# Shaping a nanobody against a Francisella dehydrogenase

The nanobody covers a largely hydrophobic surface of helices, strands and loops, edged with charged side chains, on a Francisella protein of the prephenate dehydrogenase/arogenate dehydrogenase family.

Target, possibly a single domain: MQKRICIIGGNGEMGQMTQNIFSKFLPEYILTIFDENDWQTPEQKLANQDIVILSVPIYLTTEIIKRTIPYLSKGTILADYTSIKKRTSRLYVS

Starting nanobody: QVQLVESGGGLVQAGGSLRLSCAASGFTFGILAAHWYRQAPGKEREWVAAILWIIGLAHYADSVKGRFTISRDNAKNTVYLQMNSLKPEDTAVYYCNVVTPTESYKEEDYWGQGTQVTVSS

Predicted starting complex, target first:
């Protein structure tokens, strides 16, 4: 069964790159894009995800993690791209 | 400049094992995804395996599931292919492909030169 991935910040510059990576190079995943308007009903897109990737500016990462965690299913992997400039990617488990 | 150095190919008897490595260097940012492809003589290049770098999650072509394992070492920027229970039909040139961002947050991919794997019966 295909894994489900949600990209938070998916319509920003880094988020569009992340979308292209999945569509061009990792098409095995079912991708959901979460943008600023989705904070009106976050559970619609965040529930039932296997993986949530943050593609937001580094200074927003902690805040977005805190806003996101309450809506994640048990076992969902939360990751971010803060290490793109040689910092390590971070892996969080809900 | 980006460099991919593949190694680990060779001649092996059917039922044997080989481990391929692809060390990536010269890029400014981290790796986002990596793949192994293979091409046998007279055939089209075929996808073998993929790894989502950030979490190490792997996917495989049906022809290699249960026999091959893709993995990565984030500290060394290296992707591996462990090939077990090798068959003559696995004979091919194996290529690594690595995806990384550019300065302008566009995705680019790079290919290795290939390493020959020959499985004798």
């Amino acid at each position: 069964m295909q894994k489900r991935i949600c990209i938070i910040g998916g319509n920003g510059e880094m988020g569009q790159m992340t979308q292209n990576i999945f569509s061009k190079f990792l098409p095995e995943y079912i991708l959901t894009i979460f943008d600023e308007n989705d904070w009106q009903t976050p559970e619609q897109k965040l529930a039932n995800q296997d993986i949530v990737i943050l593609s937001v500016p580094i200074y927003l990462t902690t805040e977005i993690i805190k806003r996101t965690i309450p809506y994640l299913s048990k076992g969902t992997i939360l990751a971010d791209y803060t290490s793109i400039k040689k910092r390590t990617s971070r892996l969080y488990v809900s | 400049q980006v460099q991919l150095v593949e190694s680990g190919g060779g001649l092996v008897q059917a039922g044997g094992s080989l481990r391929l490595s692809c060390a990536a260097s010269g890029f400014t940012f981290g790796i986002l995804a990596a793949h192994w492809y293979r091409q046998a003589p007279g055939k089209e290049r075929e996808w073998v395996a993929a790894i989502l770098w950030i979490i190490g999650l792997a996917h495989y072509a049906d022809s290699v599931k249960g026999r091959f394992t893709i993995s990565r070492d984030n500290a060394k920027n290296t992707v591996y292919l462990q090939m077990n229970s090798l068959k003559p039909e696995d004979t091919a040139v194996y290529y690594c492909n690595v995806v990384t961002p550019t300065e302008s947050y566009k995705e680019e991919d790079y290919w290795g030169q290939g390493t020959q794997v020959t499985v004798s019966s």

Nothing here is measured: all structures and effects on binding are computed. Numbering is sequential along each chain, without an antibody scheme. Every mutation is in the binder, and each candidate is built from and compared with the reference, the best design so far.

## L32M+Y105L

Q: Leu32 in CDR1 touches target Met17, Ile21 and Tyr81, and Tyr105 in CDR3 touches target Glu13 and Met14. Where does L32M+Y105L stand?

A: Behind the reference, by prediction. Met32 reaches target Met14 and Thr18 but leaves Tyr81, while Leu105 trades target Met14 for Met17. Losing the aromatic ring may cost more than methionine's reach returns.

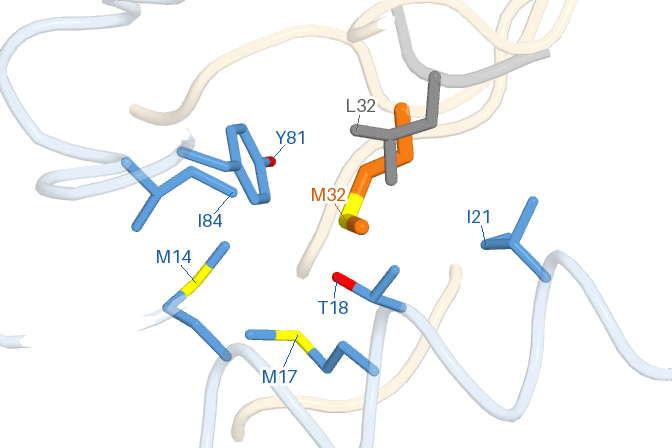
L32M, old side chain gray and new orange, with target Met14, Met17, Ile21 and Tyr81 in blue. In every panel, a dashed line is a polar contact in that particular model; a bond that most other predictions lack is treated as absent in the text.

## P101A

Q: Pro101 in CDR3 rests against target Met17. If the binder carried P101A, would binding get stronger?

A: Yes, it is predicted to, and P101A joins the reference. Ala101 only grazes Met17, but the pose shifts: binder Phe29, Ala33 and Ile54 gain target Tyr81, Phe25 and Phe22, respectively, while some packing against target Tyr29 and Ser89 goes. Removing proline's rigid ring may let the binder settle better.

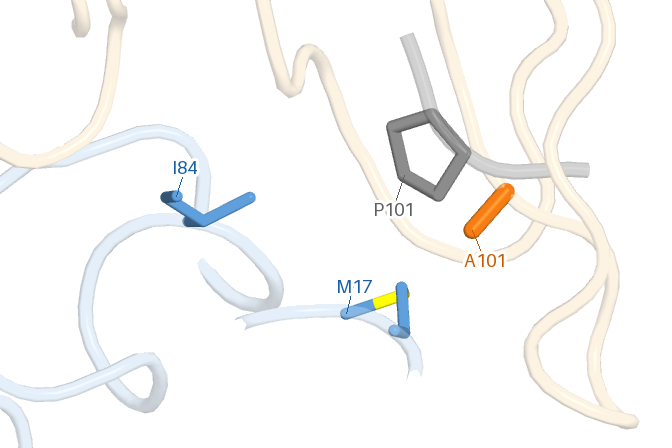
P101A with target Met17 and Ile84.

## L52T+Y105R

Q: Leu52 in CDR2 contacts target Phe22, Phe25 and Leu26, while Tyr105 covers target Glu13, Met14 and Met17. Would L52T+Y105R hurt binding?

A: Yes, it is predicted to hurt badly. No reliable pose emerges. Both mutations bring polarity to largely hydrophobic spots, so either could be responsible.

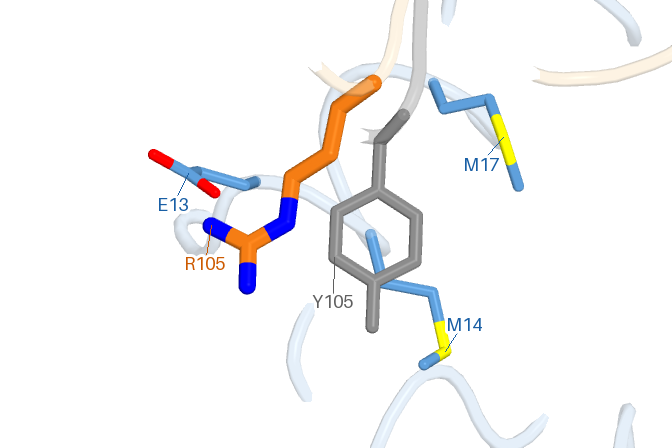
Y105R overlaid on the earlier pose, with target Glu13, Met14 and Met17.

## I31F+L52I

Q: Ile31 in CDR1 has no stable target contact, and Leu52 sits in the pocket around target Phe25. How does I31F+L52I compare?

A: It is computed to fall far behind. Phe31 finds no steady partner, Ile52 keeps the pocket and adds target Ile21, and binder Glu107 loses its salt bridge to target Lys24. Isoleucine's branching or phenylalanine's bulk may disturb the loops.

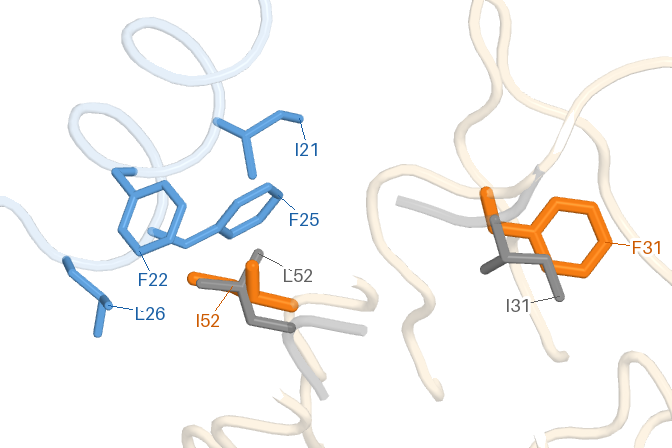
I31F+L52I with target Ile21, Phe22, Phe25 and Leu26.

## L57R+E103D

Q: Leu57 in CDR2 leans on target Leu26, and Glu103 in CDR3 makes no lasting contact. Would L57R+E103D strengthen binding?

A: Yes, in the model, and both mutations carry forward. Arg57 keeps the Leu26 contact and hydrogen-bonds to target Tyr29, while Asp103 stays unengaged. Arginine's long stem and polar tip plausibly suit this edge, though its effect is not isolated.

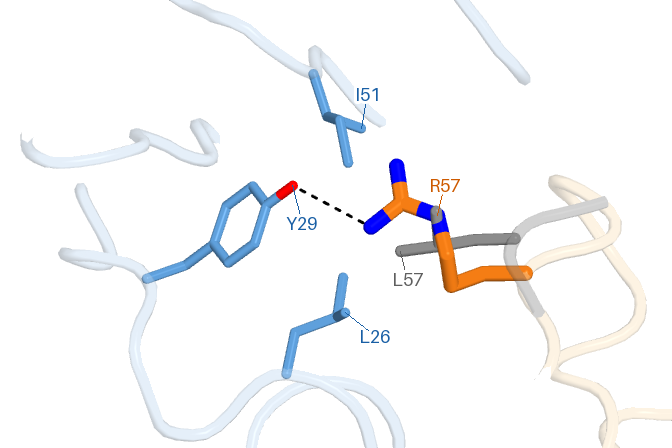
L57R with target Leu26, Tyr29 and Ile51.

## A50L+S104Y

Q: Ala50 in CDR2 meets target Phe25, and Ser104 in CDR3 grazes target Glu13. Would A50L+S104Y harm binding?

A: Yes, a large loss is expected. Neither larger side chain finds a new partner, binder His59 leaves Phe25, and the salt bridge to target Lys24 breaks. Crowding near Phe25 is one possible cause.

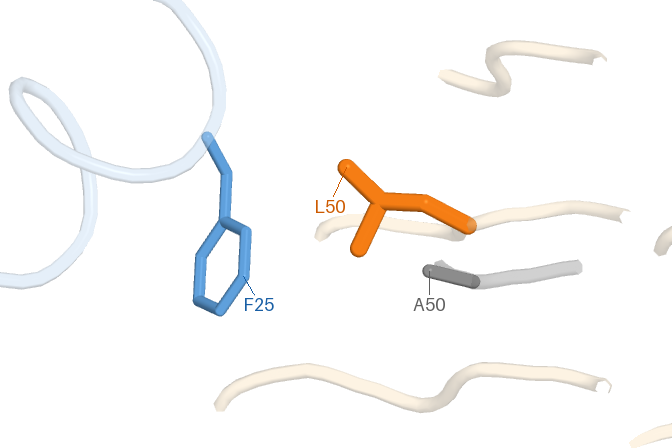
A50L with target Phe25.

## G30D+I51D

Q: Gly30 in CDR1 and Ile51 in CDR2 just brush target Ile84 and Phe25, respectively. Where does G30D+I51D land?

A: Far behind in predicted binding. Asp30 hydrogen-bonds to the backbone of target Arg87, but Asp51 has no steady contact. The pose shifts, pulling binder Phe29 off target Met17 and Tyr81, and binder Ala33 off Phe25. Charge at the normally buried position 51 may unsettle CDR2.

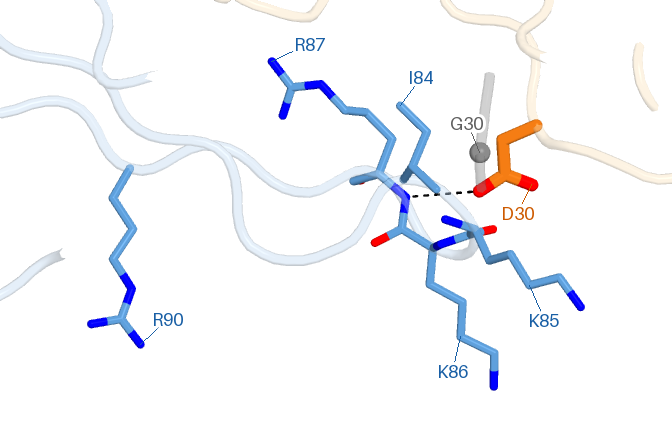
G30D with target Ile84, Lys85 and Arg87.

## A50V+W53D

Q: Ala50 lies against target Phe25, and Trp53 in CDR2 skims target Ile84. Would A50V+W53D bind more tightly?

A: No, modelled binding weakens sharply. Asp53 forms a salt bridge with target Arg87, while Val50 only grazes target Leu26. The binder shifts and sheds the same Phe29 and Ala33 contacts, which the new charge pair apparently cannot replace.

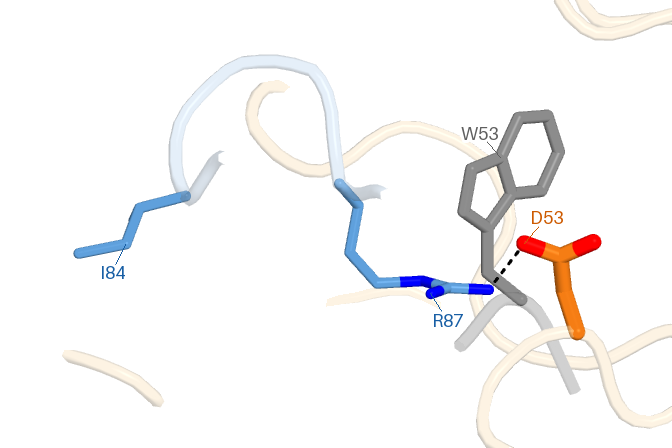
W53D with target Ile84 and Arg87.

## I51V+A101K

Q: Binder Ile51 and Ala101 lightly touch target Phe25 and Met17, respectively. Would I51V+A101K hurt?

A: Yes, severely, by prediction, leaving no dependable pose. Since alanine improves on proline at 101, a long, charged lysine may fit poorly there, though Val51 could contribute.

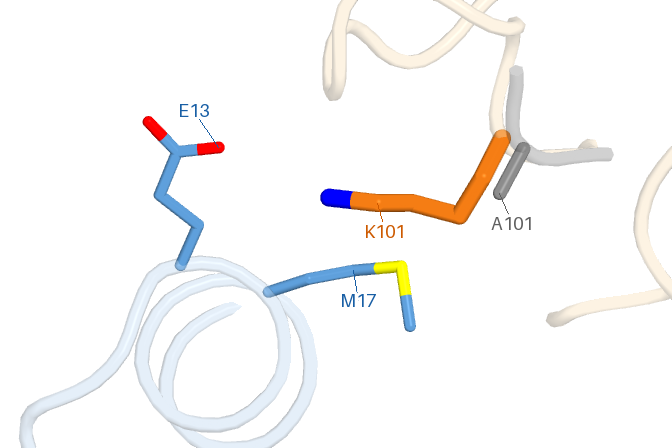
A101K overlaid on the earlier pose, with target Glu13 and Met17.

## H35F

Q: His35 in CDR1 now scarcely reaches target Phe25. Where does H35F stand?

A: Far behind the reference in the model. Phe35 packs against target Phe25 and Leu26, but the pose moves, and binder Phe29 and Ala33 again lose contacts. The larger, nonpolar ring seems to gain local packing at the expense of overall fit.

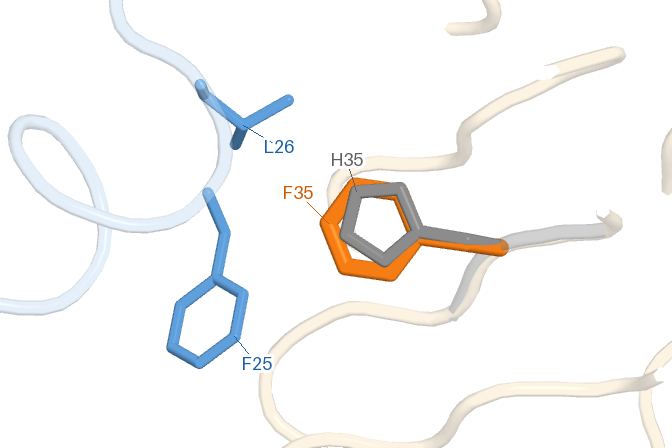
H35F with target Phe25 and Leu26, the old binder overlaid on the new pose.

## H59N

Q: His59 in CDR2 rests on target Phe25. Would H59N make binding stronger?

A: No, predicted binding stays about the same, so His59 remains. Asn59 hardly touches Phe25, but binder Ile55 and Asn74 gain target Ile51 and Thr88, perhaps compensating.

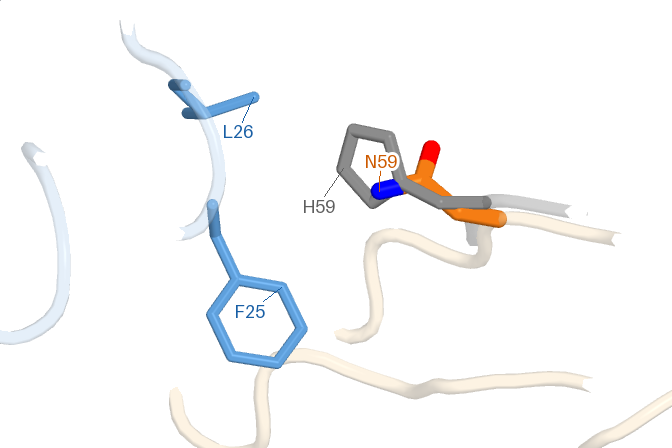
H59N with target Phe25 and Leu26.

## R57E+Y105S

Q: Arg57 engages target Leu26 and Tyr29, and Tyr105 covers target Glu13, Met14 and Met17. Would R57E+Y105S impair binding?

A: Yes, the computed loss is large, with no trustworthy pose. Glutamate reverses the charge at 57 and serine removes a broad packing surface, and either could matter.

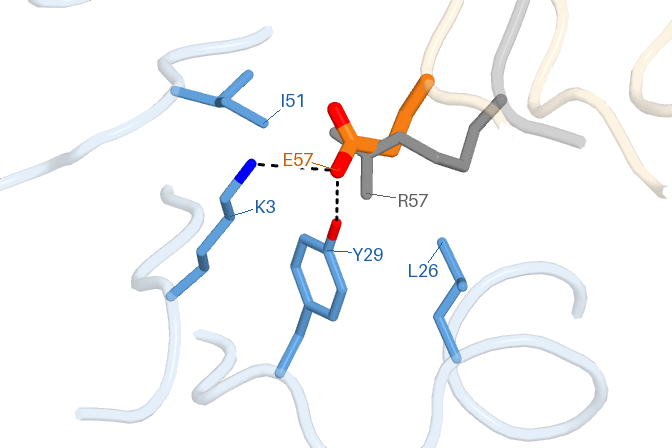
R57E with target Lys3, Leu26 and Tyr29.

## L52K+I54F

Q: Leu52 contacts target Ile21, Phe22, Phe25 and Leu26, and its CDR2 neighbor Ile54 contacts target Phe22, Ala79, Asp80 and Tyr81. How does L52K+I54F compare?

A: It is predicted to trail far behind, without a convincing pose. Lysine would probably bury a charge, and phenylalanine may overfill the adjoining pocket.

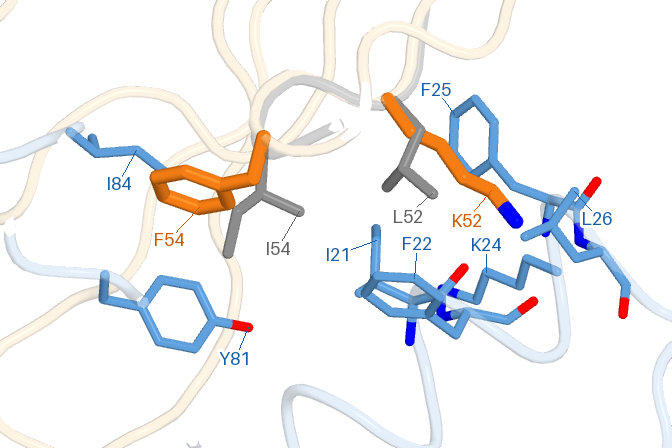
L52K+I54F overlaid on the earlier pose, with target Phe22, Phe25 and Tyr81.

## L32V+Y105W

Q: Leu32 touches target Met17 and Ile21, and Tyr105 lies along target Glu13, Met14 and Met17. Would L32V+Y105W strengthen binding?

A: No, it is expected to weaken. Trp105 adds target Tyr81, but binder Val32 and Phe29 both lose Met17. Valine may be too short, although tryptophan could share the cost.

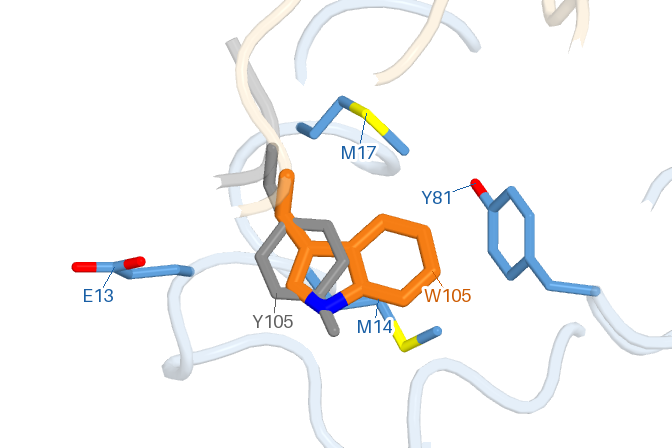
Y105W with target Glu13, Met14, Met17 and Tyr81.

## G26S

Q: Gly26 in CDR1 has no persistent target contact. Would G26S hurt?

A: No, the model suggests no real effect, and the reference stands. Ser26 also stays clear of the target, which probably explains why.

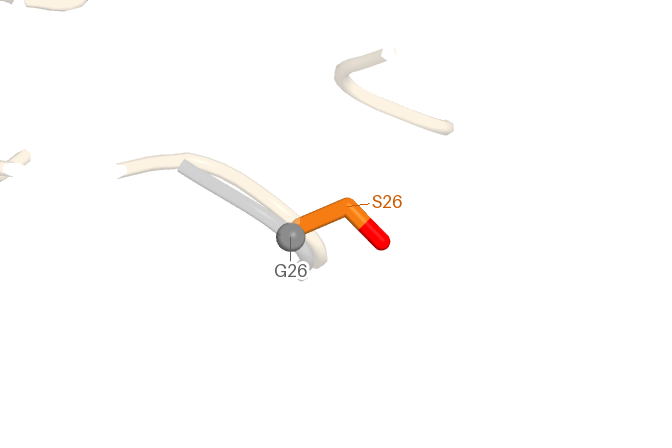
G26S, with no target residue near enough to draw.

## I54T+Y105F

Q: Ile54 sits among target Phe22, Ala79, Asp80 and Tyr81, and Tyr105 beside target Glu13, Met14 and Met17. Where does I54T+Y105F stand?

A: Far behind, by prediction, and no pose is secure. Threonine may be too small and polar for the pocket, but losing tyrosine's hydroxyl could also count.

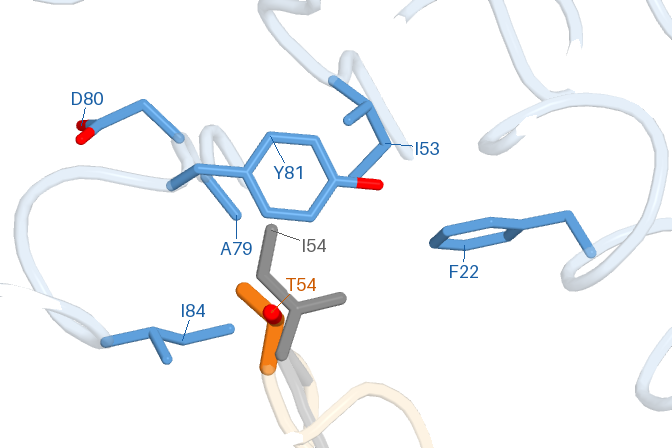
I54T overlaid on the earlier pose, with target Phe22, Ala79 and Tyr81.

## I54L+G56A

Q: Ile54 occupies that same pocket by target Phe22, while Gly56 in CDR2 has no steady partner. Would I54L+G56A bind more strongly?

A: Yes, it is predicted to, and both mutations are kept. Leu54 exchanges target Asp80 for the hydrophobic Ile53, and Ala56 remains unengaged. Leucine may fit better, or alanine may steady the loop.

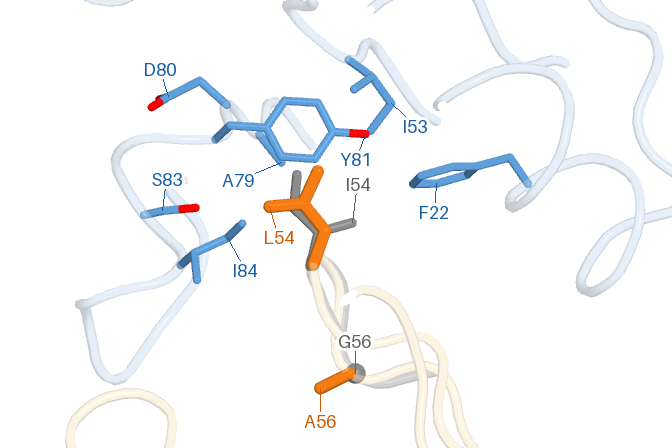
I54L+G56A with target Phe22, Ile53, Ala79 and Tyr81.

## A33M+D109E

Q: Ala33 in CDR1 touches target Phe25, and Asp109 in CDR3 now lacks a stable contact. Would A33M+D109E hurt?

A: Yes, modelled binding drops. Met33 reaches target Ile21 and Leu26, and Glu109 forms a salt bridge with target Lys24, but binder Ala50 and Leu52 lose Phe25. Methionine may be pushing into Leu52's space.

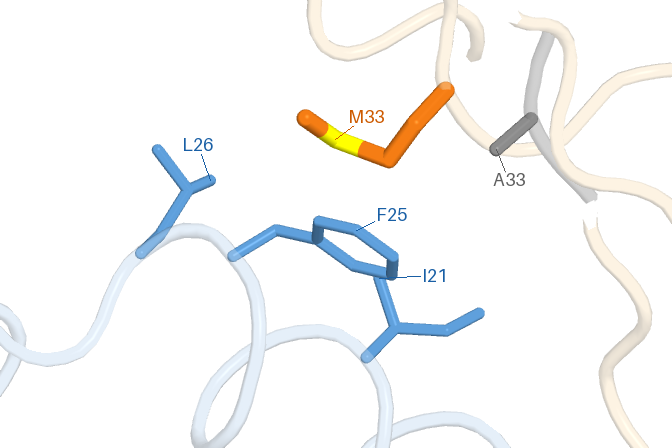
A33M with target Ile21, Phe25 and Leu26.

## What this target wants

The best design carries I54L+G56A+L57R+P101A+E103D. It is predicted to bind far better than the start, with a confidently modelled interface.

Final sequence: QVQLVESGGGLVQAGGSLRLSCAASGFTFGILAAHWYRQAPGKEREWVAAILWLIARAHYADSVKGRFTISRDNAKNTVYLQMNSLKPEDTAVYYCNVVTATDSYKEEDYWGQGTQVTVSS

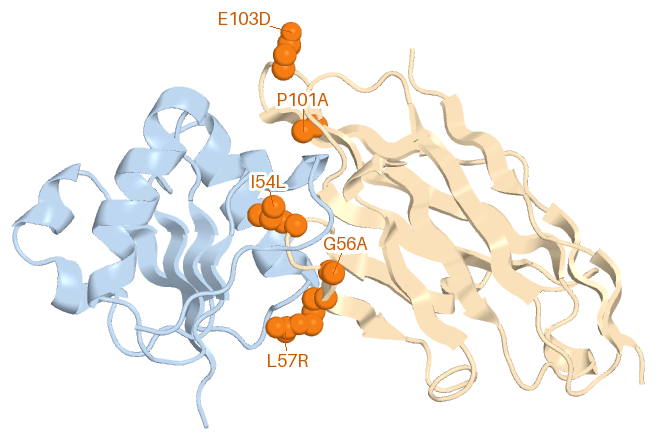
The final complex, target pale blue and binder pale orange, with side chains changed from the start as orange spheres.

The predictions favor a hydrophobic center built from leucines: binder Leu52 against target Ile21, Phe22, Phe25 and Leu26, and binder Leu54 against target Phe22, Ile53, Ala79 and Tyr81. Binder Phe29, Leu32 and Tyr105 gather around target Met17. Every candidate replacing Tyr105 fares worse, though always with a second mutation.

Around this center, they favor small residues at binder positions 33, 50 and 101, histidine over phenylalanine at 35, and long polar side chains at the rim, where Arg57 meets target Tyr29 and Glu107 meets target Lys24.

They disfavor charge or polarity in the hydrophobic pockets and extra bulk near target Phe25. A new salt bridge or hydrogen bond does not rescue a candidate that gives up its packing on target Phe25.